An arginine on a strand of the target, a type-4 uracil-DNA glycosylase from Xanthomonadales, meets the binder with acidic side chains pairing with its charge and an aromatic ring lying against it. It sets the tone for a site rich in arginines, with leucines and a proline among them. All structures and outcomes described here are computed predictions, and none has been measured.

Target sequence: MPRKDDPERVEQAPRLARPVDEVPQGSLSALRREAAGCRRCPLWRPATQTVFGAGPARAQVLLVGEQPGDREDLEGKPFVGPAGQLLRKALVEAGLAPQSLYLTNTVKHFKFQPRGKRRLHQRANAAEQAACRPWLAAELDRINPDIVVALGAMAAQTLFGPGFRLTHQRGQWQRLGPHTQALATWHPSAILRMRSPEREAAYAQLLADLRRLHDPPAG

Starting binder, a helical miniprotein of 90 residues: MIRNLTAEQREAYRRLMDYARRLEDPELGDFIEETYDSVLDGNEEALEELDELFFFVIEEYSEAEQKDAVYDIMDLSSEVLDSLADAFQQ

Predicted structure:
């Protein structure tokens, strides 16, 4: 396979199945600075800050979640709350080094309903997702990973299309580009909301899916 | 209006509320109770809000590293939410 910095490989970076209008260009650090001022949808107003992806610019594996939560919004970093802790535990158990991965979300701003001093998480709607999608496309283009992991249905449908069914197609390899393989698995926040024994089964499935990253299909 | 919860299902909610009220956040317990009552009154949309409020309880105990409580709360939360959701599907 061509090397990551091969010009031919760079021109064939993975593309999202969901449409994007215009993909922002620039270095990863320039994109992060530009996204910090993003007003493409209304979510920037109530949110504390943009939560852009984090990790090495040359990461071989990129994980995509859905959207920031309360803790991520305050810290400005993806996957720093309880779901992120569960994900890191599963990554380590699967033999993956979390610091070598790029972690991001489909939507870069926390959406919430205030309730007293607390902020109740709300799912981003279709328009908010579409408006934010160019940032994910830019991350994929710039990082050009060998492997992409979709965590949860929103991320999976963004990558693979609206017909993707997480419960039926989880763990099945998808080709996202000539040099990029992808699969979908459980979002860790969904696992945290399950009861025993479904929770343990879903965690085992997450772990098994992550272990597949060591042996992606050749073609 | 939901009126057919078993004593066991109501006890699951009571136990979850005991966890919530031990937190140093008196508003959380009040919001949970208010939202739960709204669901019982037939407001199906309040189920999603209740789920998020229960998740705050999970997060608080997870932050305090009380693993046994976290697992108990997850089970109780799922039991309460499932019983309410099932009542709407009848």

That arginine is R115. Together with R118 and L120, it forms a stretch of the target that faces binder helices 2 and 3. Helix 3 also reaches target R71, P82, L192 and R193, while helix 4 lies along target L192, R195, S196 and R199. Each mutant is made from the best design so far, called the baseline, and compared with it.

The first mutant carries F31D, replacing the helix 2 phenylalanine that rests against target R115 and G116. There is reason to expect that this makes binding weaker, so the baseline stays. The mutant cannot be placed on the target with confidence, which leaves no new contacts to interpret. Perhaps a short carboxylate is a poor substitute for a broad ring.

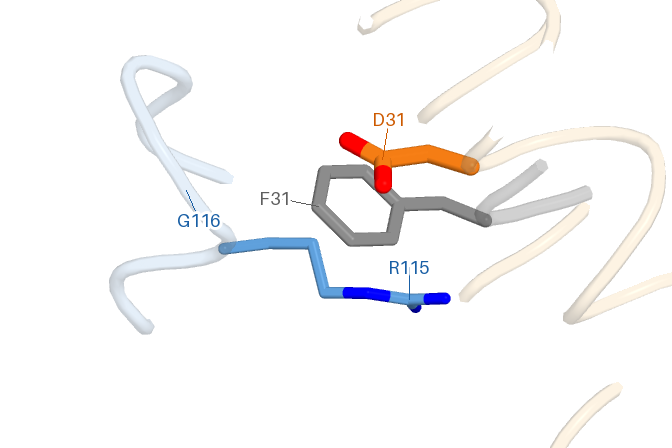
F31D beside target R115 and G116, with the old side chain in gray, the new one in orange and target residues in blue. The close-ups each come from a single predicted structure, whose polar contacts are dashed; a bond that most other predictions lack is treated as absent in the text.

Next, F31Y adds a hydroxyl to the same ring, while D75G removes a helix 4 aspartate that pairs with target R199 and hydrogen-bonds to the backbone of S196. With both engineered in, the target is predicted to find the binder a far looser partner, and neither is kept. Again no reliable bound arrangement emerges. Glycine gives up side-chain contacts and tends to destabilize helices, but the effects of the two mutations cannot be separated.

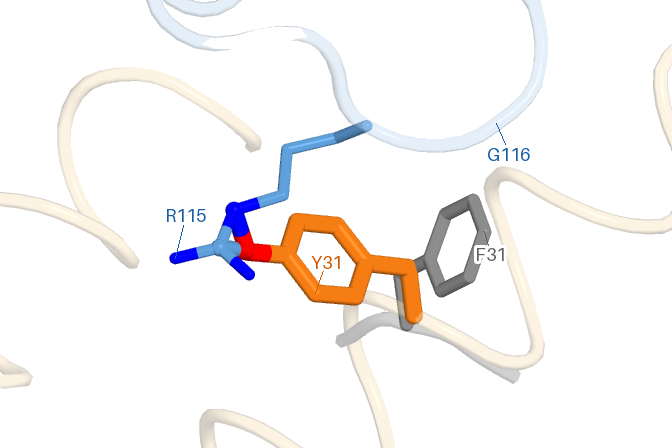
F31Y beside target R115 and G116.

F31W, on its own, puts a larger ring system against target R115 and G116. Introducing it greatly decreases predicted affinity, and it is dropped. The mutant's placement is uncertain, so crowding is only a guess, but aromatic character alone does not seem to be enough here.

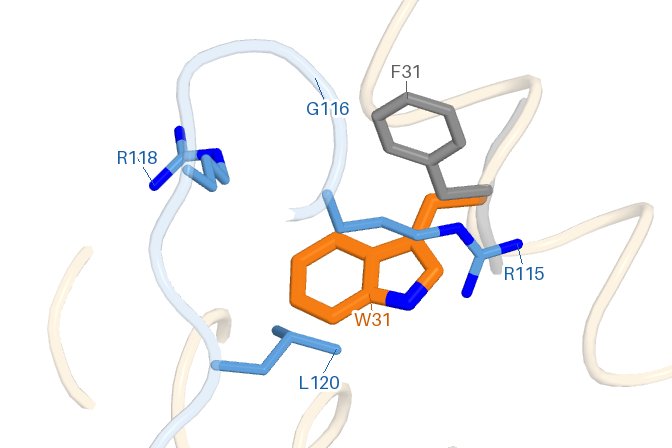
F31W laid onto the earlier design's pose, near target R115, G116, R118 and L120.

M74Q changes a helix 4 methionine that leans on target L192 and R199. Following this mutation, the binder is expected to bind much more tightly, and the mutant becomes the baseline. Q74 still lies against R199, now hydrogen-bonding to it and to the backbone of L192, although binder E79 loses its salt bridge to target R195. Glutamine has about the reach of methionine, and its amide probably satisfies polar groups that methionine could only cover.

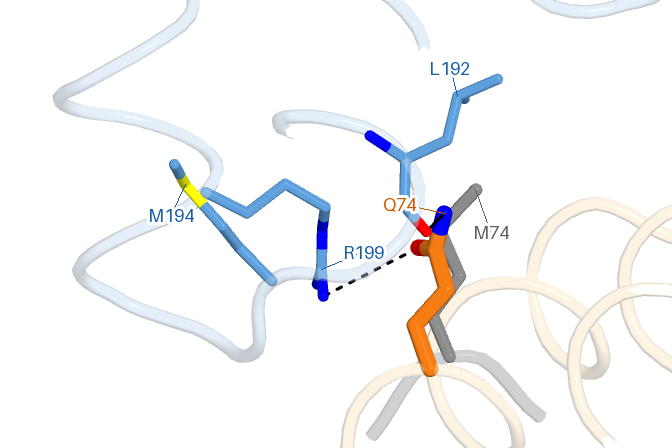
M74Q among target L192, M194 and R199.

Next door, D75N removes the charge from the aspartate that touches target R195, hydrogen-bonds to the S196 backbone and pairs with R199. The prediction gives reason to expect weaker binding, so D75 stays. N75 keeps those partners, and binder Y71 gains a hydrogen bond to S196, but the salt bridge to R199 becomes an ordinary hydrogen bond. With the shape so similar, the charge is likely what matters.

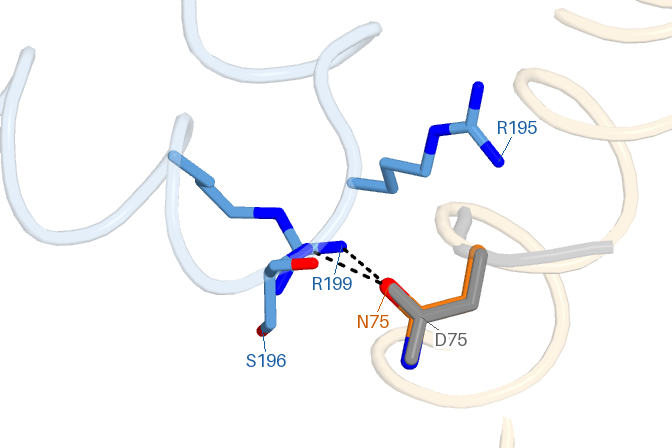
D75N beside target R195, S196 and R199.

F31D is now made in the baseline containing Q74, again removing the ring from target R115 and G116. The target is predicted to find this mutant a looser partner, and it is set aside. This time the contacts can be read: D31 touches R115 and makes a backbone hydrogen bond to it, but forms no salt bridge and leaves G116. Binder E60 also loses its pairing with target R118. An acid near an arginine does not guarantee an ion pair.

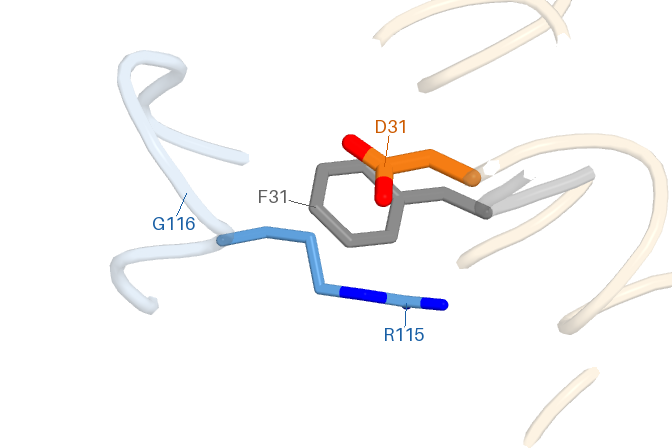
F31D with target R115 and G116.

S62V alters a helix 3 serine that has no lasting contact with the target. Introducing it increases computed affinity, and V62 joins the baseline. The valine settles against target P82, and further contacts appear between binder F55 and target S189, binder E63 and P82, and binder Y71 and target R199. A small nonpolar side chain suits a proline ring and may help seat the whole helix.

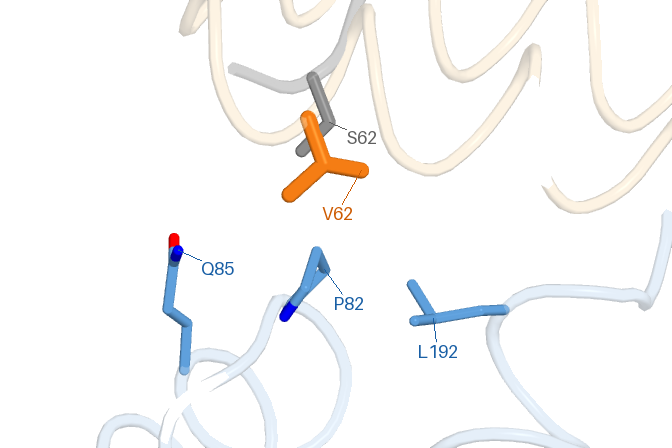
S62V near target P82, Q85 and L192.

The next mutant combines F56Q and S78A. On helix 3, F56 lies against target R118, R119 and L120; on helix 4, S78 touches target R195 and hydrogen-bonds to the backbones of R193 and R195. Following both mutations, the binder is predicted to hold the target more tightly, and both are carried forward. Q56 hydrogen-bonds to R118 and the R119 backbone while still touching L120. A78 stays against R195 without the serine's hydrogen bonds. Either mutation, or both, could account for the gain.

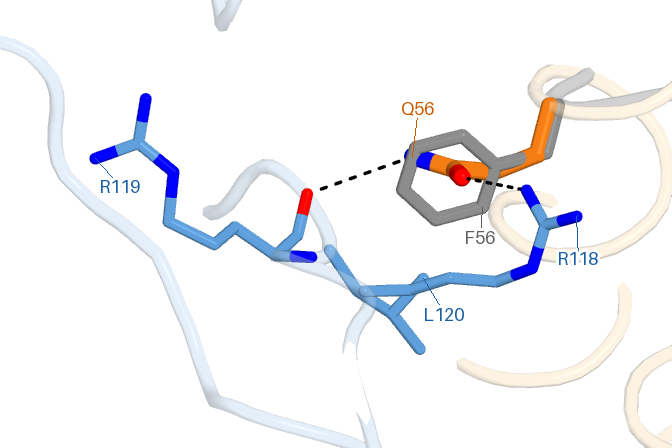
F56Q beside target R118, R119 and L120.

V62D puts an acid in place of the valine resting on target P82. Binding can be expected to weaken, so V62 remains. D62 only grazes target Q85, and the contacts that binder F55, E63 and Y71 gained with valine disappear. This supports the idea that a nonpolar contact with P82 steadies the wider interface.

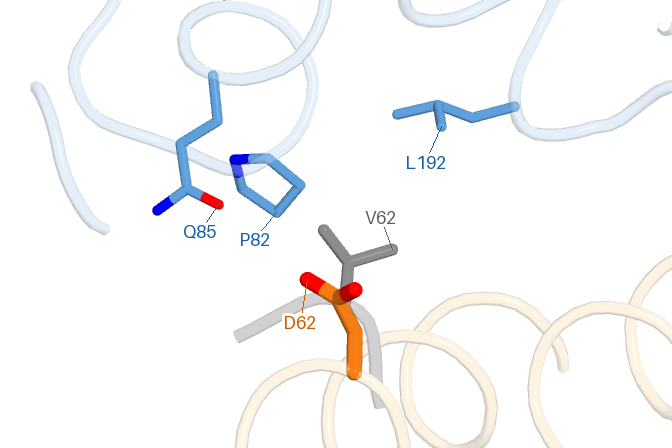
V62D near target P82, Q85 and L192.

E49K reverses the charge of a helix 3 glutamate that pairs with target R115 and touches L120. With this engineered in, the modelled binder is a far looser partner, and the mutation is rejected. K49 sits close to the positive R115, making repulsion the likely cause. Binder Q56 also loses its hold on target R118 and L120, and binder Y71 leaves target R199, though binder E27 gains a hydrogen bond to the target's K117 backbone.

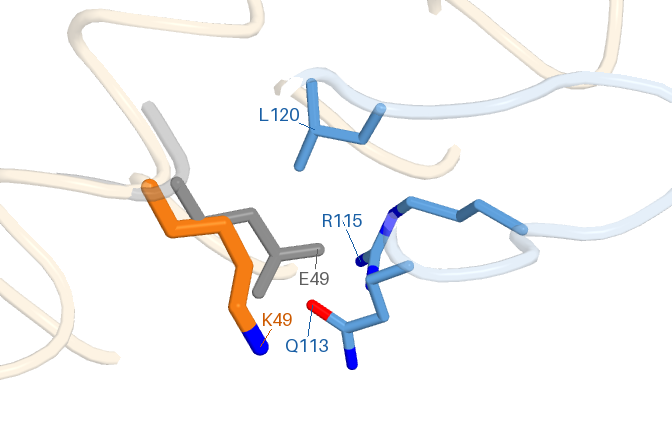
E49K near target Q113, R115 and L120.

F31E brings a longer acid to the position whose ring covers target R115 and G116. Introducing it decreases predicted affinity, and F31 stays. E31 touches R115 without a salt bridge and misses G116, while binder E52 replaces Q56 against target L120. Taken together, the mutants at position 31 suggest that both the size and the flat, nonpolar face of phenylalanine matter.

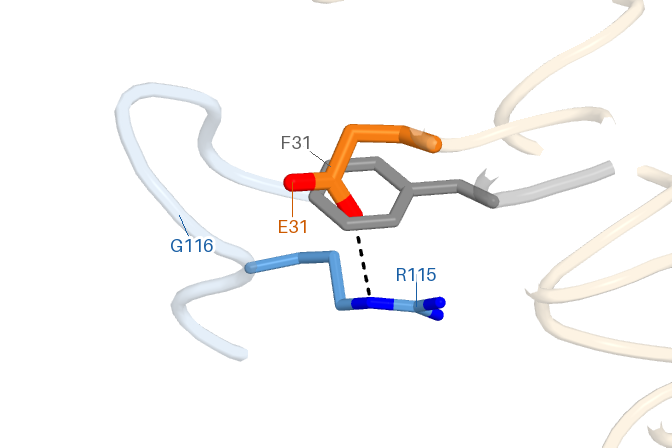
F31E beside target R115 and G116.

E49M substitutes a neutral side chain for the glutamate that meets target R115 and L120. Following it, the binder is expected to bind about as tightly as the baseline, which is retained. M49 keeps the L120 contact and gives up the salt bridge. That pairing therefore looks replaceable, and the lysine's penalty probably comes mostly from its positive charge.

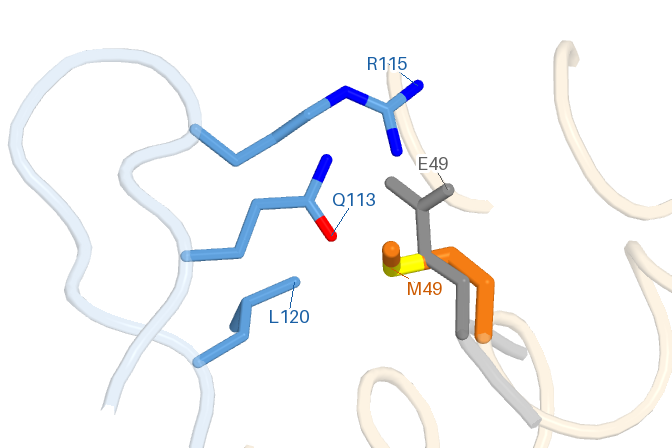
E49M near target Q113, R115 and L120.

F55W enlarges the helix 3 ring nestled against target S189, L192 and R193. There is reason to expect much weaker binding, so F55 is kept. W55 still meets L192 and R193 but trades S189 for P82. Binder E63 loses P82 and binder Y71 loses target R199, while binder E52 gains target L120. The extra bulk may shift the binder out of its fit.

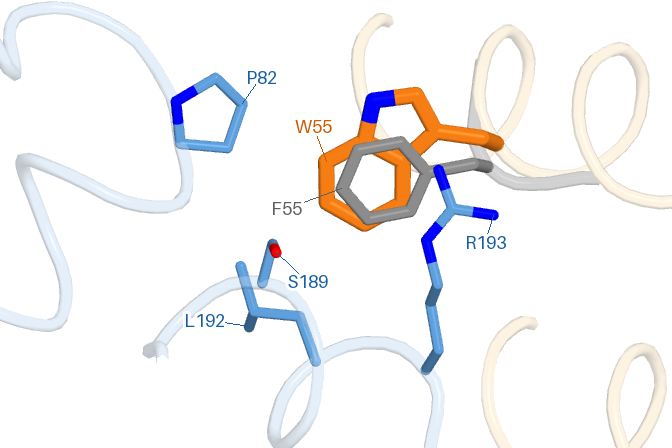
F55W among target P82, S189, L192 and R193.

L53F places a ring where a helix 3 leucine touches target L120. The target is predicted to find this mutant a much looser partner, and the baseline stands. F53 reaches target R118 as well as L120, and binder E27 picks up target G116 and K117. However, binder L28, F31 and T35 lose their respective contacts with target R118, G116 and R115. The larger residue seems to disturb how helix 2 meets the target.

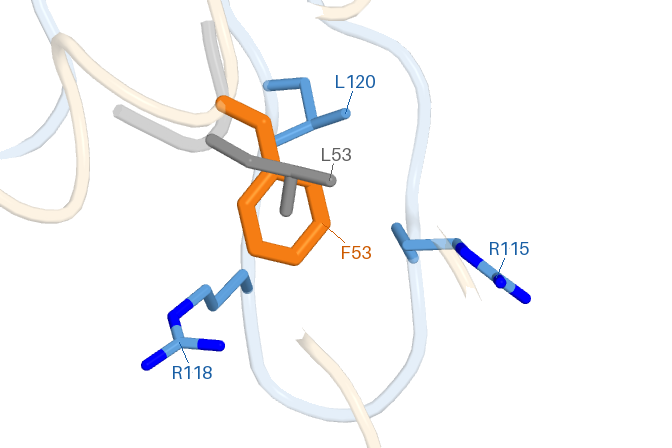
L53F near target R115, R118 and L120.

A78D adds an acid where the helix 4 alanine lies against target R195. Introducing it lowers computed affinity, so A78 stays. D78 keeps that contact and even forms a salt bridge with R195, so the contacts do not explain the result. The cost of stripping water from a carboxylate, or aspartate's low preference for helices, might contribute.

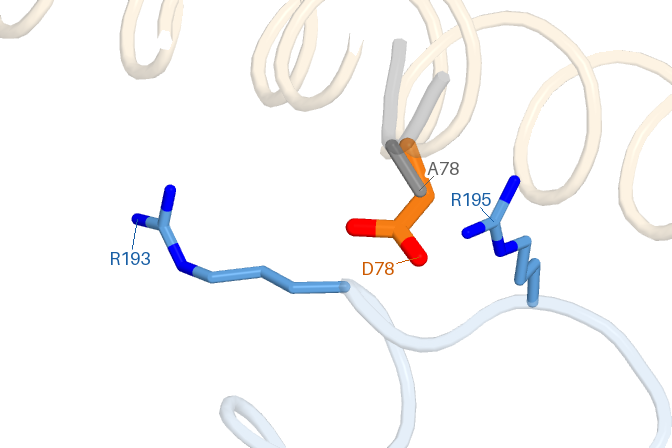
A78D beside target R193 and R195.

Q56V replaces the glutamine that hydrogen-bonds to target R118 and the R119 backbone and touches L120. Following this mutation, the binder is predicted to bind more tightly, and the mutant becomes the baseline. V56 simply rests against R118, which binder L28 no longer touches. Binder E49 and E63 gain close contact with target R115 and R71 respectively, and binder E79 recovers its salt bridge to target R195. A compact side chain may let the surrounding interface settle, outweighing the lost hydrogen bonds.

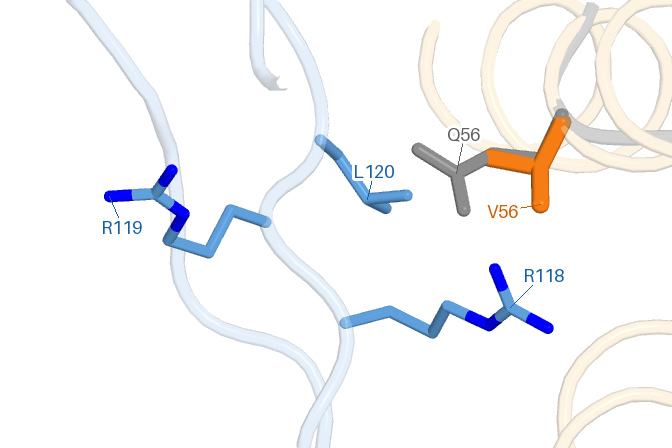
Q56V beside target R118, R119 and L120.

This last mutant is the best design overall. It differs from the start by F56V, S62V, M74Q and S78A, has a confidently modelled interface, and is predicted to bind far more strongly.

Final sequence: MIRNLTAEQREAYRRLMDYARRLEDPELGDFIEETYDSVLDGNEEALEELDELFFVVIEEYVEAEQKDAVYDIQDLSAEVLDSLADAFQQ

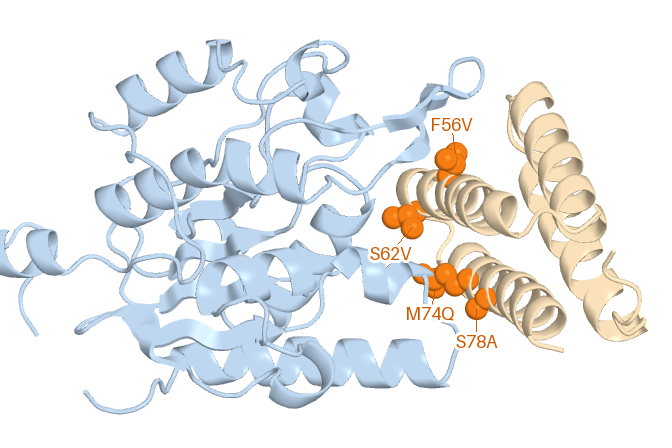
The final complex, with the target in pale blue, the binder in pale orange and the side chains that differ from the start as orange spheres.

For this target, the predictions favor an acidic binder surface built around closely sized nonpolar contacts. Binder E34 and E49 pair with target R115, D25 and E60 with R118, D51 and E52 with R193, E79 and D82 with R195, E63 with R71, and D75 with R199. Most of these acids go untested, but the charge at 75 appears useful, whereas position 49 tolerates methionine. The largest predicted gain comes from glutamine at 74, which hydrogen-bonds to the target's R199 and L192 backbone.

Among the binder's nonpolar positions, the predictions favor phenylalanine at 31 and 55, leucine at 53, and valine at 56 and 62, with alanine acceptable at 78. They argue against larger rings at 31, 53 and 55, a positive charge at 49, and acids at 31, 62 or 78, however inviting the target's many arginines make another negative charge seem.